# A nanobody against a Lactobacillus alpha/beta fold hydrolase

A loop phenylalanine stood out at this site on an alpha/beta fold hydrolase from Lactobacillus, an aromatic ring on a surface rich in acidic and aliphatic side chains. Every structure and outcome described here was computed, and none was measured.

Target sequence: MDKKYYATKLGQIAYAGKEGKPLIVFLNVFGTMDTEQNFAKVIARLPKEYGIFAPDYLNTGFSGKSNAQYSLTTEADELAAIINGFNAAKVIIVAHSVGGVYAFQMQAKIKNLHALIFIEPTTREIILDPPKEKSYLDHDKETADTDQFIHDKIFALFSDRKANDFWQTTLANEARFDEQSEQELASAIEEDGFWQSSKKLDGKVPVTIFTEAYRQKEYERSEYNNQNTKIIPLGTFHYIQWEYPEEIAQEIISASAD

Starting nanobody: QVQLVESGGGLVQAGGSLRLSCAVSGRRFGLKVHGWFRQAPGKEREFVAGIMRFSGKTYVADSAKGRFTISRDNAKNSVYLQMDSLKPEDTALYYCAASANMIDFAQYPAEDFDYWGQGTQVTVSS

This is the structural model for those sequences.
Amino acid sequence: MDKKYYATKLGQIAYAGKEGKPLIVFLNVFGTMDTEQNFAKVIARLPKEYGIFAPDYLNTGFSGKSNAQYSLTTEADELAAIINGFNAAKVIIVAHSVGGVYAFQMQAKIKNLHALIFIEPTTREIILDPPKEKSYLDHDKETADTDQFIHDKIFALFSDRKANDFWQTTLANEARFDEQSEQELASAIEEDGFWQSSKKLDGKVPVTIFTEAYRQKEYERSEYNNQNTKIIPLGTFHYIQWEYPEEIAQEIISASAD
Amino acid sequence: QVQLVESGGGLVQAGGSLRLSCAVSGRRFGLKVHGWFRQAPGKEREFVAGIMRFSGKTYVADSAKGRFTISRDNAKNSVYLQMDSLKPEDTALYYCAASANMIDFAQYPAEDFDYWGQGTQVTVSS
């Protein structure tokens, strides 16, 4: 999909998107990966009538630089306003890693939020008090997000053309990256008070968490777990949507039908 | 690509102080742990201090405890080693290191770090 642009109070947000029903919102991992490309295998498996909104965060990807009013919370507010501007009767948020933190900030402000689907969302525990068990540390070491590891996974799991385009776009985005978003993210998540529950998931919509099995207990203890949460152990590394796009797409489709 | 660049080394008298800096650049968003190591001539590289990138929890080797302090400034993508009460046995090449995986706080083996700087020399004269 071609990039579209939305001028916000904070700066220009680039996104891949189209209108449709339901509206599927993709909230990215933090870094230099293009949002649409990170979710491309899932998007390709969705019904064509579904709407898509896959924004790049300000200071990242194809989005513009933010102004002095920027914070994680104010960006989440602007993203929520864009989402609500689609006037969708059903909204499903699919959030990867730090995208879960954005979902926390915006979920109460999303009109017609129907479901939350997380792919290894960032937790308080992994940031402030990470697990110390040897089995956990060994698995984390085997799947660490090094440049070489991520390169090799992209080239193993995408076609040669798509893998090269994805990797080259990711490298090119390093030049467009502005550290202000990293500064604001770090300042927010480093504080235990941020994780205190003024923005808790209210438990009114279904929540699905896809996670590697070794992290399952982390998610059972996490702020994402409530009476409406199911946890699906799946995948061999942090980018489960690259390995198992069918399962994630089917979860989106099933959530849409309810 | 992740790059680590140390600065702040030099010659100092025993009892003096130095502050080492490590600038972190490139695709650094998956980094979880930063560390400082040192290597004296003819010796193996040894752990000096480590810090969790986000929580700020620190660990200092026994040989440096009470004298060295590791800190970070995520906003500047920098890690620091404040070295006070320096001794001649602190003379070494000091390396900044980073890991994309969680590391056992009781152990900081060098093989668990994915990225390394080229080092900055610290020389403590008697």
């Amino acid at each position: 999909m071609d990039k579209k642009y939305y001028a916000t109070k904070l700066g220009q947000i680039a996104y891949a998107g189209k209108e449709g029903k339901p509206l599927i919102v993709f909230l990215n991992v933090f870094g230099t990966m293009d949002t649409e490309q990170n979710f491309a295998k899932v998007i390709a498996r969705l019904p064509k009538e579904y709407g898509i909104f896959a924004p790049d965060y300000l200071n990242t990807g194809f989005s513009g630089k933010s102004n002095a009013q920027y914070s994680l919370t104010t960006e989440a507010d602007e993203l929520a306003a864009i989402i609500n501007g689609f006037n969708a009767a059903k909204v499903i948020i699919v959030a990867h890693s730090v995208g879960g933190v954005y979902a926390f900030q915006m979920q109460a402000k999303i009109k017609n939020l129907h479901a939350l689907i997380f792919i290894e969302p960032t937790t308080r525990e992994i940031i402030l008090d990470p697990p110390k068990e040897k089995s956990y540390l060994d698995h984390d070491k085997e799947t660490a997000d090094t440049d070489q590891f991520i390169h090799d996974k992209i080239f193993a799991l995408f076609s040669d053309r798509k893998a090269n385009d994805f990797w080259q776009t990711t490298l090119a985005n390093e030049a467009r990256f502005d550290e202000q978003s990293e500064q604001e993210l770090a300042s927010a998540i480093e504080e235990d008070g941020f994780w205190q529950s003024s923005k808790k998931l209210d438990g009114k919509v279904p929540v699905t968490i896809f996670t590697e099995a070794y992290r399952q207990k982390e998610y059972e203890r996490s702020e994402y777990n409530n009476q409406n949460t199911k946890i699906i152990p799946l995948g061999t590394f942090h980018y489960i949507q690259w390995e198992y796009p069918e399962e994630i797409a089917q979860e989106i489709i099933s959530a849409s039908a309810d | 690509q992740v790059q680590l660049v140390e600065s702040g080394g030099g010659l100092v008298q025993a009892g003096g102080s130095l502050r080492l800096s490590c600038a972190v650049s490139g695709r650094r968003f998956g980094l979880k742990v930063h560390g400082w190591f040192r290597q004296a001539p003819g010796k193996e590289r040894e752990f000096v201090a480590g810090i969790m990138r986000f929580s700020g929890k620190t660990y200092v080797a026994d040989s440096a405890k009470g004298r060295f302090t590791i800190s970070r400034d995520n906003a500047k993508n920098s890690v620091y080693l404040q070295m006070d009460s320096l001794k001649p046995e602190d003379t070494a090449l000091y390396y900044c290191a980073a890991s994309a995986n969680m590391i056992d706080f009781a152990q900081y083996p060098a093989e668990d770090f994915d990225y390394w700087g080229q080092g900055t020399q610290v020389t403590v004269s008697s």

Numbering runs sequentially along each chain, without an antibody scheme. That phenylalanine, target F30, met F29 in the binder's first complementarity-determining region (CDR1). Each step edited the binder, working from the best design so far.

Step 1. Next to the starting design, the F105→D variant was predicted to bind worse. In CDR3, F105 had rested against target K132. Aspartate might in principle pair with that lysine, but the variant could not be placed reliably on the target, so the value of the ring's packing remained an inference. F105 stayed.

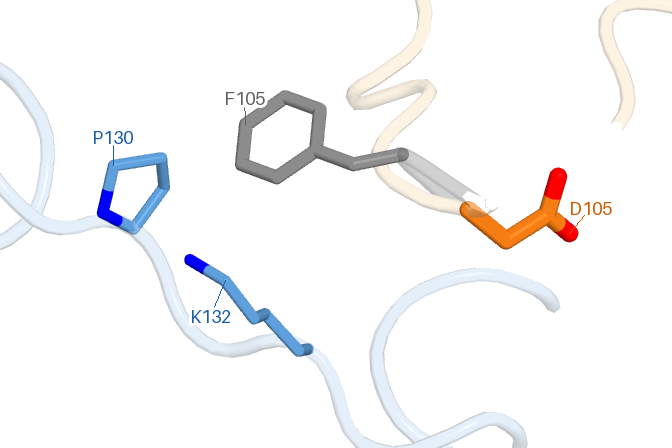
Binder edit F105→D is shown with the old side chain in gray, the new one in orange, and target P130 and K132 in blue. Dashes in these pictures mark polar contacts in a single prediction; the discussion ignores those that don't recur across predictions.

Step 2. The N101→I edit greatly destabilized the modelled complex. This CDR3 asparagine had lain against target D140, K141 and A144, and no dependable binding geometry emerged with isoleucine. A branched, nonpolar side chain probably suited this largely charged patch poorly. The edit was dropped.

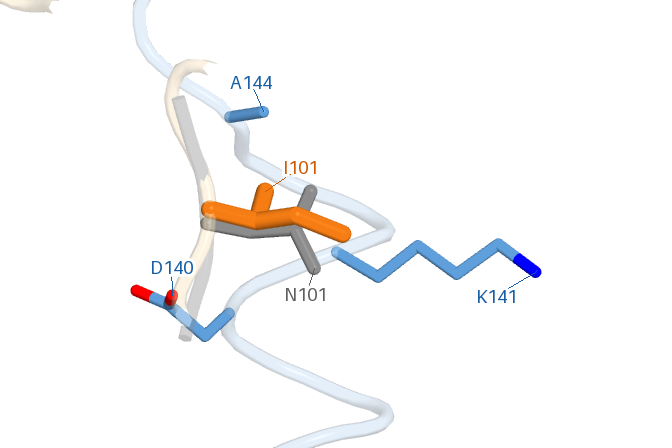
Binder edit N101→I is shown beside target D140, K141 and A144.

Step 3. The binder bearing R27→Y + S55→M + F105→Y was predicted to engage the target less tightly than the best design so far. Binder R27 in CDR1 had formed a salt bridge with target D147, while S55 in CDR2 and F105 had touched target L128 and K132, respectively. Losing the charge pair may have mattered, but the new arrangement was uncertain and no single edit could be blamed. None was kept.

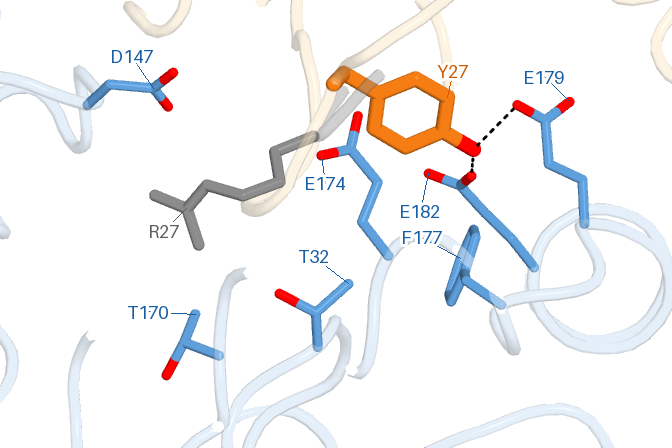
Binder edit R27→Y is shown among target residues including D147, E174 and E182.

Step 4. According to the prediction, F54→L made the binder far worse at holding the target. The CDR2 ring had nestled among target I127, A186, I189 and E190, whereas the leucine variant had no clear placement. Leucine is hydrophobic too, so this mostly nonpolar patch seemed to need the ring's size or flat shape. F54 was retained.

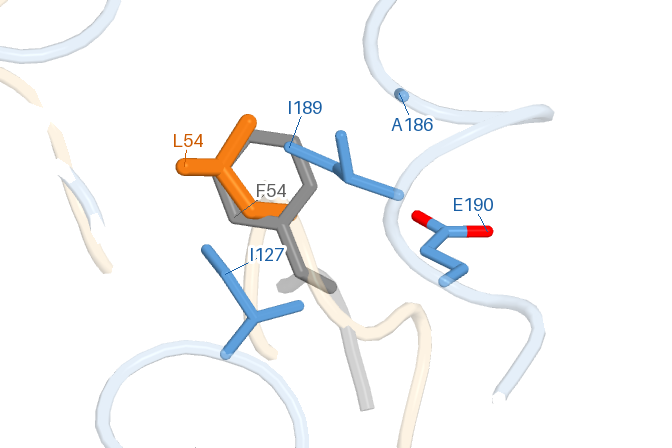
Binder edit F54→L is shown with target I127, A186, I189 and E190.

Step 5. Engineered into the best design so far, A100→S sharply loosened predicted binding. The CDR3 alanine had sat against target A144 and D145. An added hydroxyl may have been crowded there or lacked a partner, although the model was too uncertain to tell. Alanine remained.

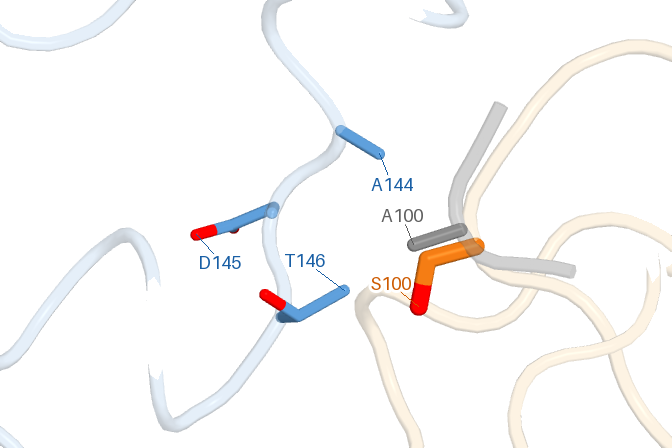
Binder edit A100→S is shown beside target A144, D145 and T146.

Step 6. Next to the best design so far, the K57→I variant was predicted to bind about equally well. In CDR2, K57 had paired with target D129 but also lain near the positive target K132. Isoleucine made no lasting contact, so an attraction and a repulsion may have been removed together. The edit was not adopted.

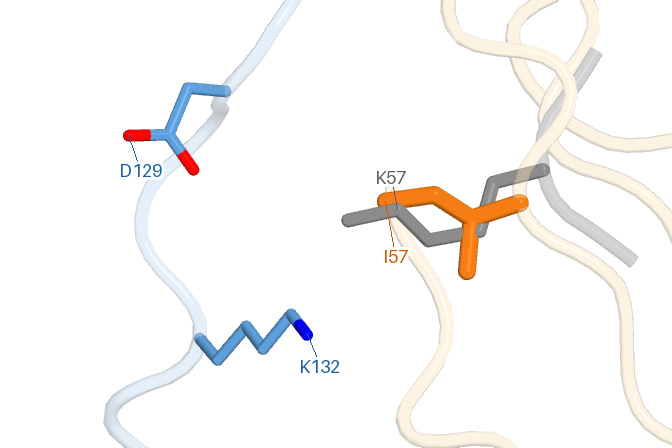
Binder edit K57→I is shown with target D129 and K132.

Step 7. The M102→H edit stabilized the computed complex. The CDR3 methionine had leaned on target P130 and D140, with a backbone hydrogen bond to the latter. Histidine kept that bond and the P130 contact, reached target I126, and added hydrogen bonds to D140 and the I126 backbone. A ring able to both pack and hydrogen-bond apparently outweighed the loss of binder K32's salt bridge to D140. H102 was carried forward.

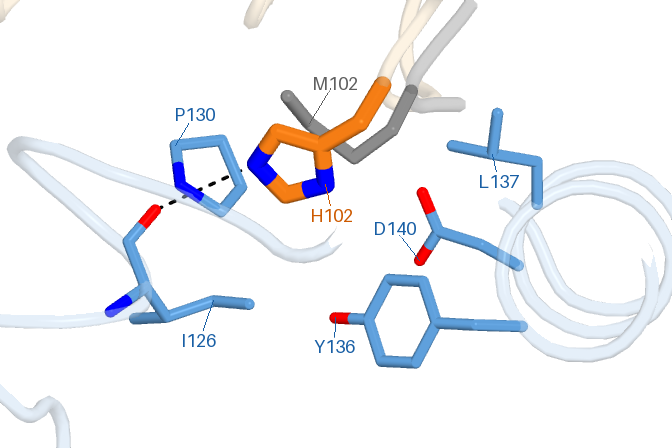
Binder edit M102→H is shown among target residues including I126, P130 and D140.

Step 8. The binder bearing N101→H was predicted to engage the target more tightly than the best design so far. Asparagine at this stage touched target D140 and K141, and histidine also met A144. That small difference was a thin explanation, though a broader polar side chain may have fitted the patch more snugly. H101 was kept.

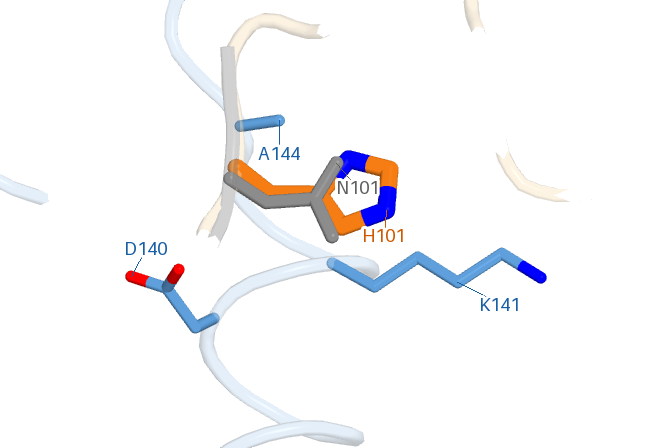
Binder edit N101→H is shown beside target D140, K141 and A144.

Step 9. According to the prediction, R27→F + H101→K + Y108→A made the binder worse at holding the target. R27's contacts, including salt bridges to target D145 and D147, gave way to a ring lying against target E182. K101 kept target K141 and A144 but lost D140, and CDR3 position 108 had no stable contact in either form. The binder also shifted, and its Y115 lost a hydrogen bond to the D147 backbone. Any of these losses could have contributed, and the set was discarded.

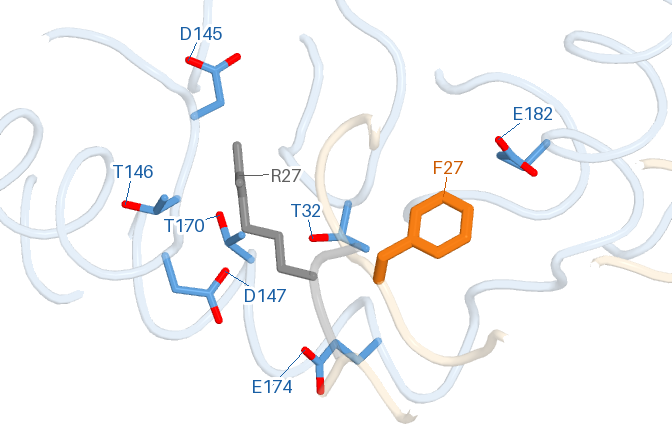
Binder edit R27→F is shown among target residues including D145, D147 and E182.

Step 10. Engineered into CDR2, R53→Y + S55→T + G56→K tightened predicted binding. Y53 gave up arginine's salt bridge to target E182 and only grazed target A186 and E190, while T55 preserved the contact with target L128. K56 paired with target E190, where glycine had had no regular partner. Binder R28 and F29 gained backbone hydrogen bonds to E182, and F29 reached A186, although binder K57 lost its salt bridge and R27 its packing against target D147. The new bonds plausibly outweighed the losses, but the credit belonged to the set, which was carried forward.

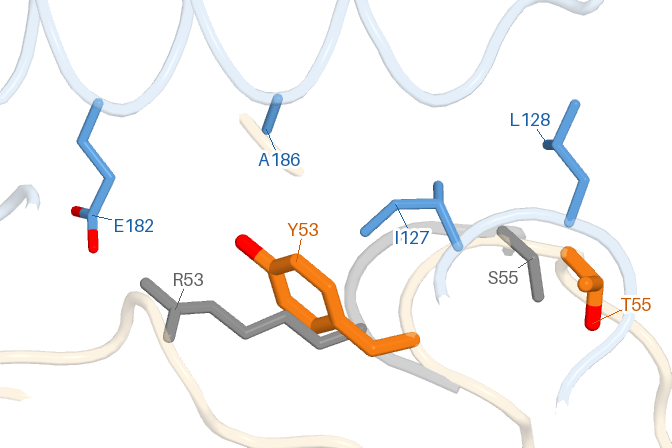
Binder edits S55→T + R53→Y are shown with target I127, L128, E182 and A186.

Step 11. Next to the best design so far, the H101→F + H102→R + E111→W variant was predicted to bind worse. Within CDR3, F101 kept histidine's neighbours, R102 exchanged a hydrogen bond to target D140 for a salt bridge, and W111 lost a faint contact with target K141. Elsewhere, hydrogen bonds from binder R28 to target E182 and from binder Y115 to target D147 disappeared, so the cost may have been indirect. All three edits were dropped.

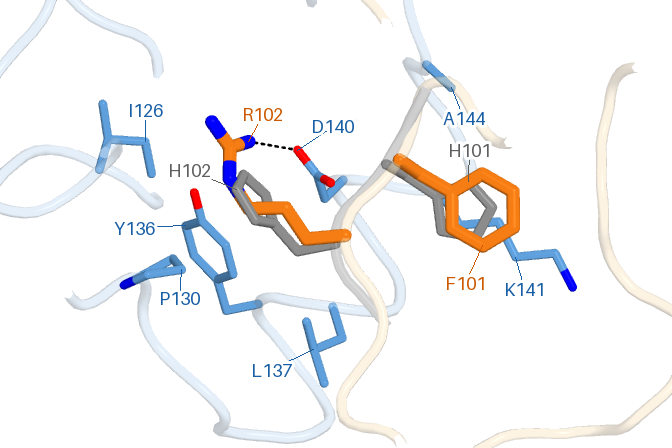
Binder edits H102→R + H101→F are shown among target residues including I126, P130, D140 and K141.

Step 12. Together, G30→S + M52→Q + D114→N stabilized the modelled complex. S30 in CDR1 gained a light contact with target D145, Q52 in CDR2 lost one with target P130, and N114 in CDR3 rested on target T146 as aspartate had. These contacts did not explain the gain, though shedding a negative charge near an acidic surface may have helped. All three were kept.

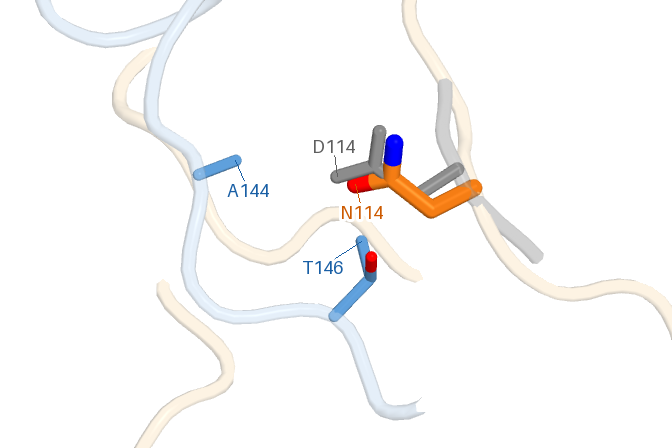
Binder edit D114→N is shown beside target A144 and T146.

Step 13. The binder bearing E111→D was predicted to engage the target about as tightly as the best design so far. The shorter acid lost a marginal contact with target K141, while binder A100 gained one with target D145. Position 111 appeared peripheral, and glutamate stayed.

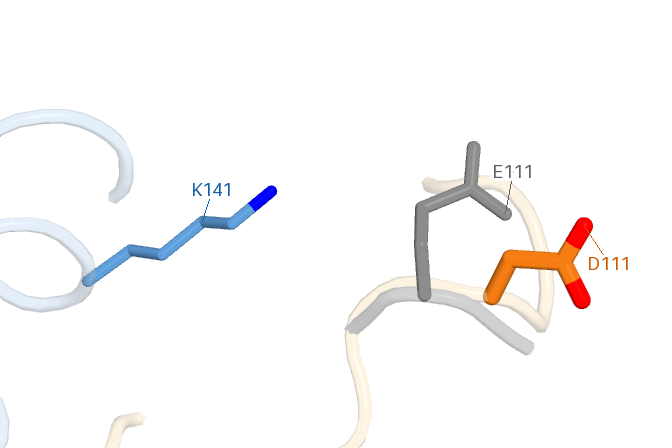
Binder edit E111→D is shown with target K141.

Step 14. According to the prediction, the reversal H101→N made the binder worse at holding the target. Both side chains met target D140, K141 and A144, so the contacts did not account for the difference. The preference agreed with step 8, and H101 remained.

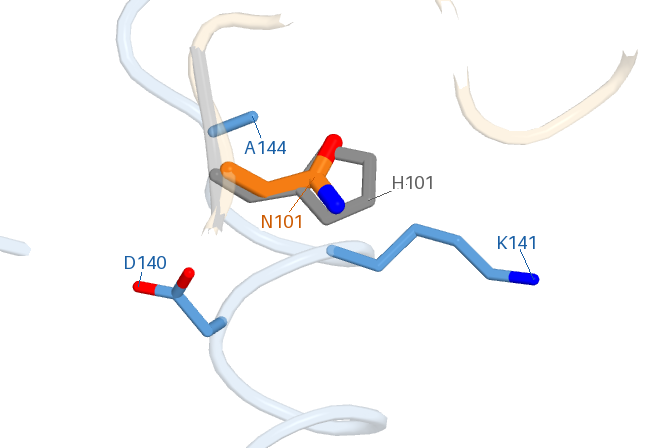
Binder edit H101→N is shown beside target D140, K141 and A144.

The best design overall came from step 12 and was predicted to bind far better than the start. It carried G30→S + M52→Q + R53→Y + S55→T + G56→K + N101→H + M102→H + D114→N.

Final sequence: QVQLVESGGGLVQAGGSLRLSCAVSGRRFSLKVHGWFRQAPGKEREFVAGIQYFTKKTYVADSAKGRFTISRDNAKNSVYLQMDSLKPEDTALYYCAASAHHIDFAQYPAEDFNYWGQGTQVTVSS

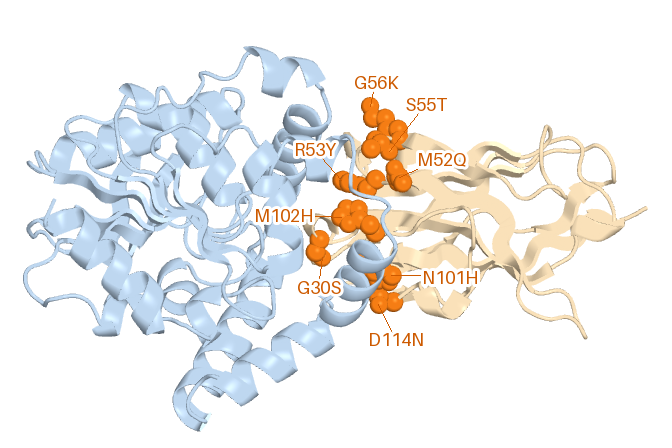
The whole final complex is shown with the target in pale blue, the binder in pale orange, and side chains that differ from the start as orange spheres.

The predictions favored a binder with two aromatic anchors: F54 against target I127, A186 and I189, and the untested F29 against target F30. They favored histidines at binder positions 101 and 102 beside target D140, each supported by a single edit. Positive side chains met the target's acids, with R27 at D147, R28 at E179 and E182, and K56 and R72 at E190, although K56, like neutral N114, succeeded only within a group. They disfavored leucine at binder position 54, serine for the small alanine at 100, isoleucine at 101, aspartate at 105, and both combinations that replaced R27 with an aromatic ring.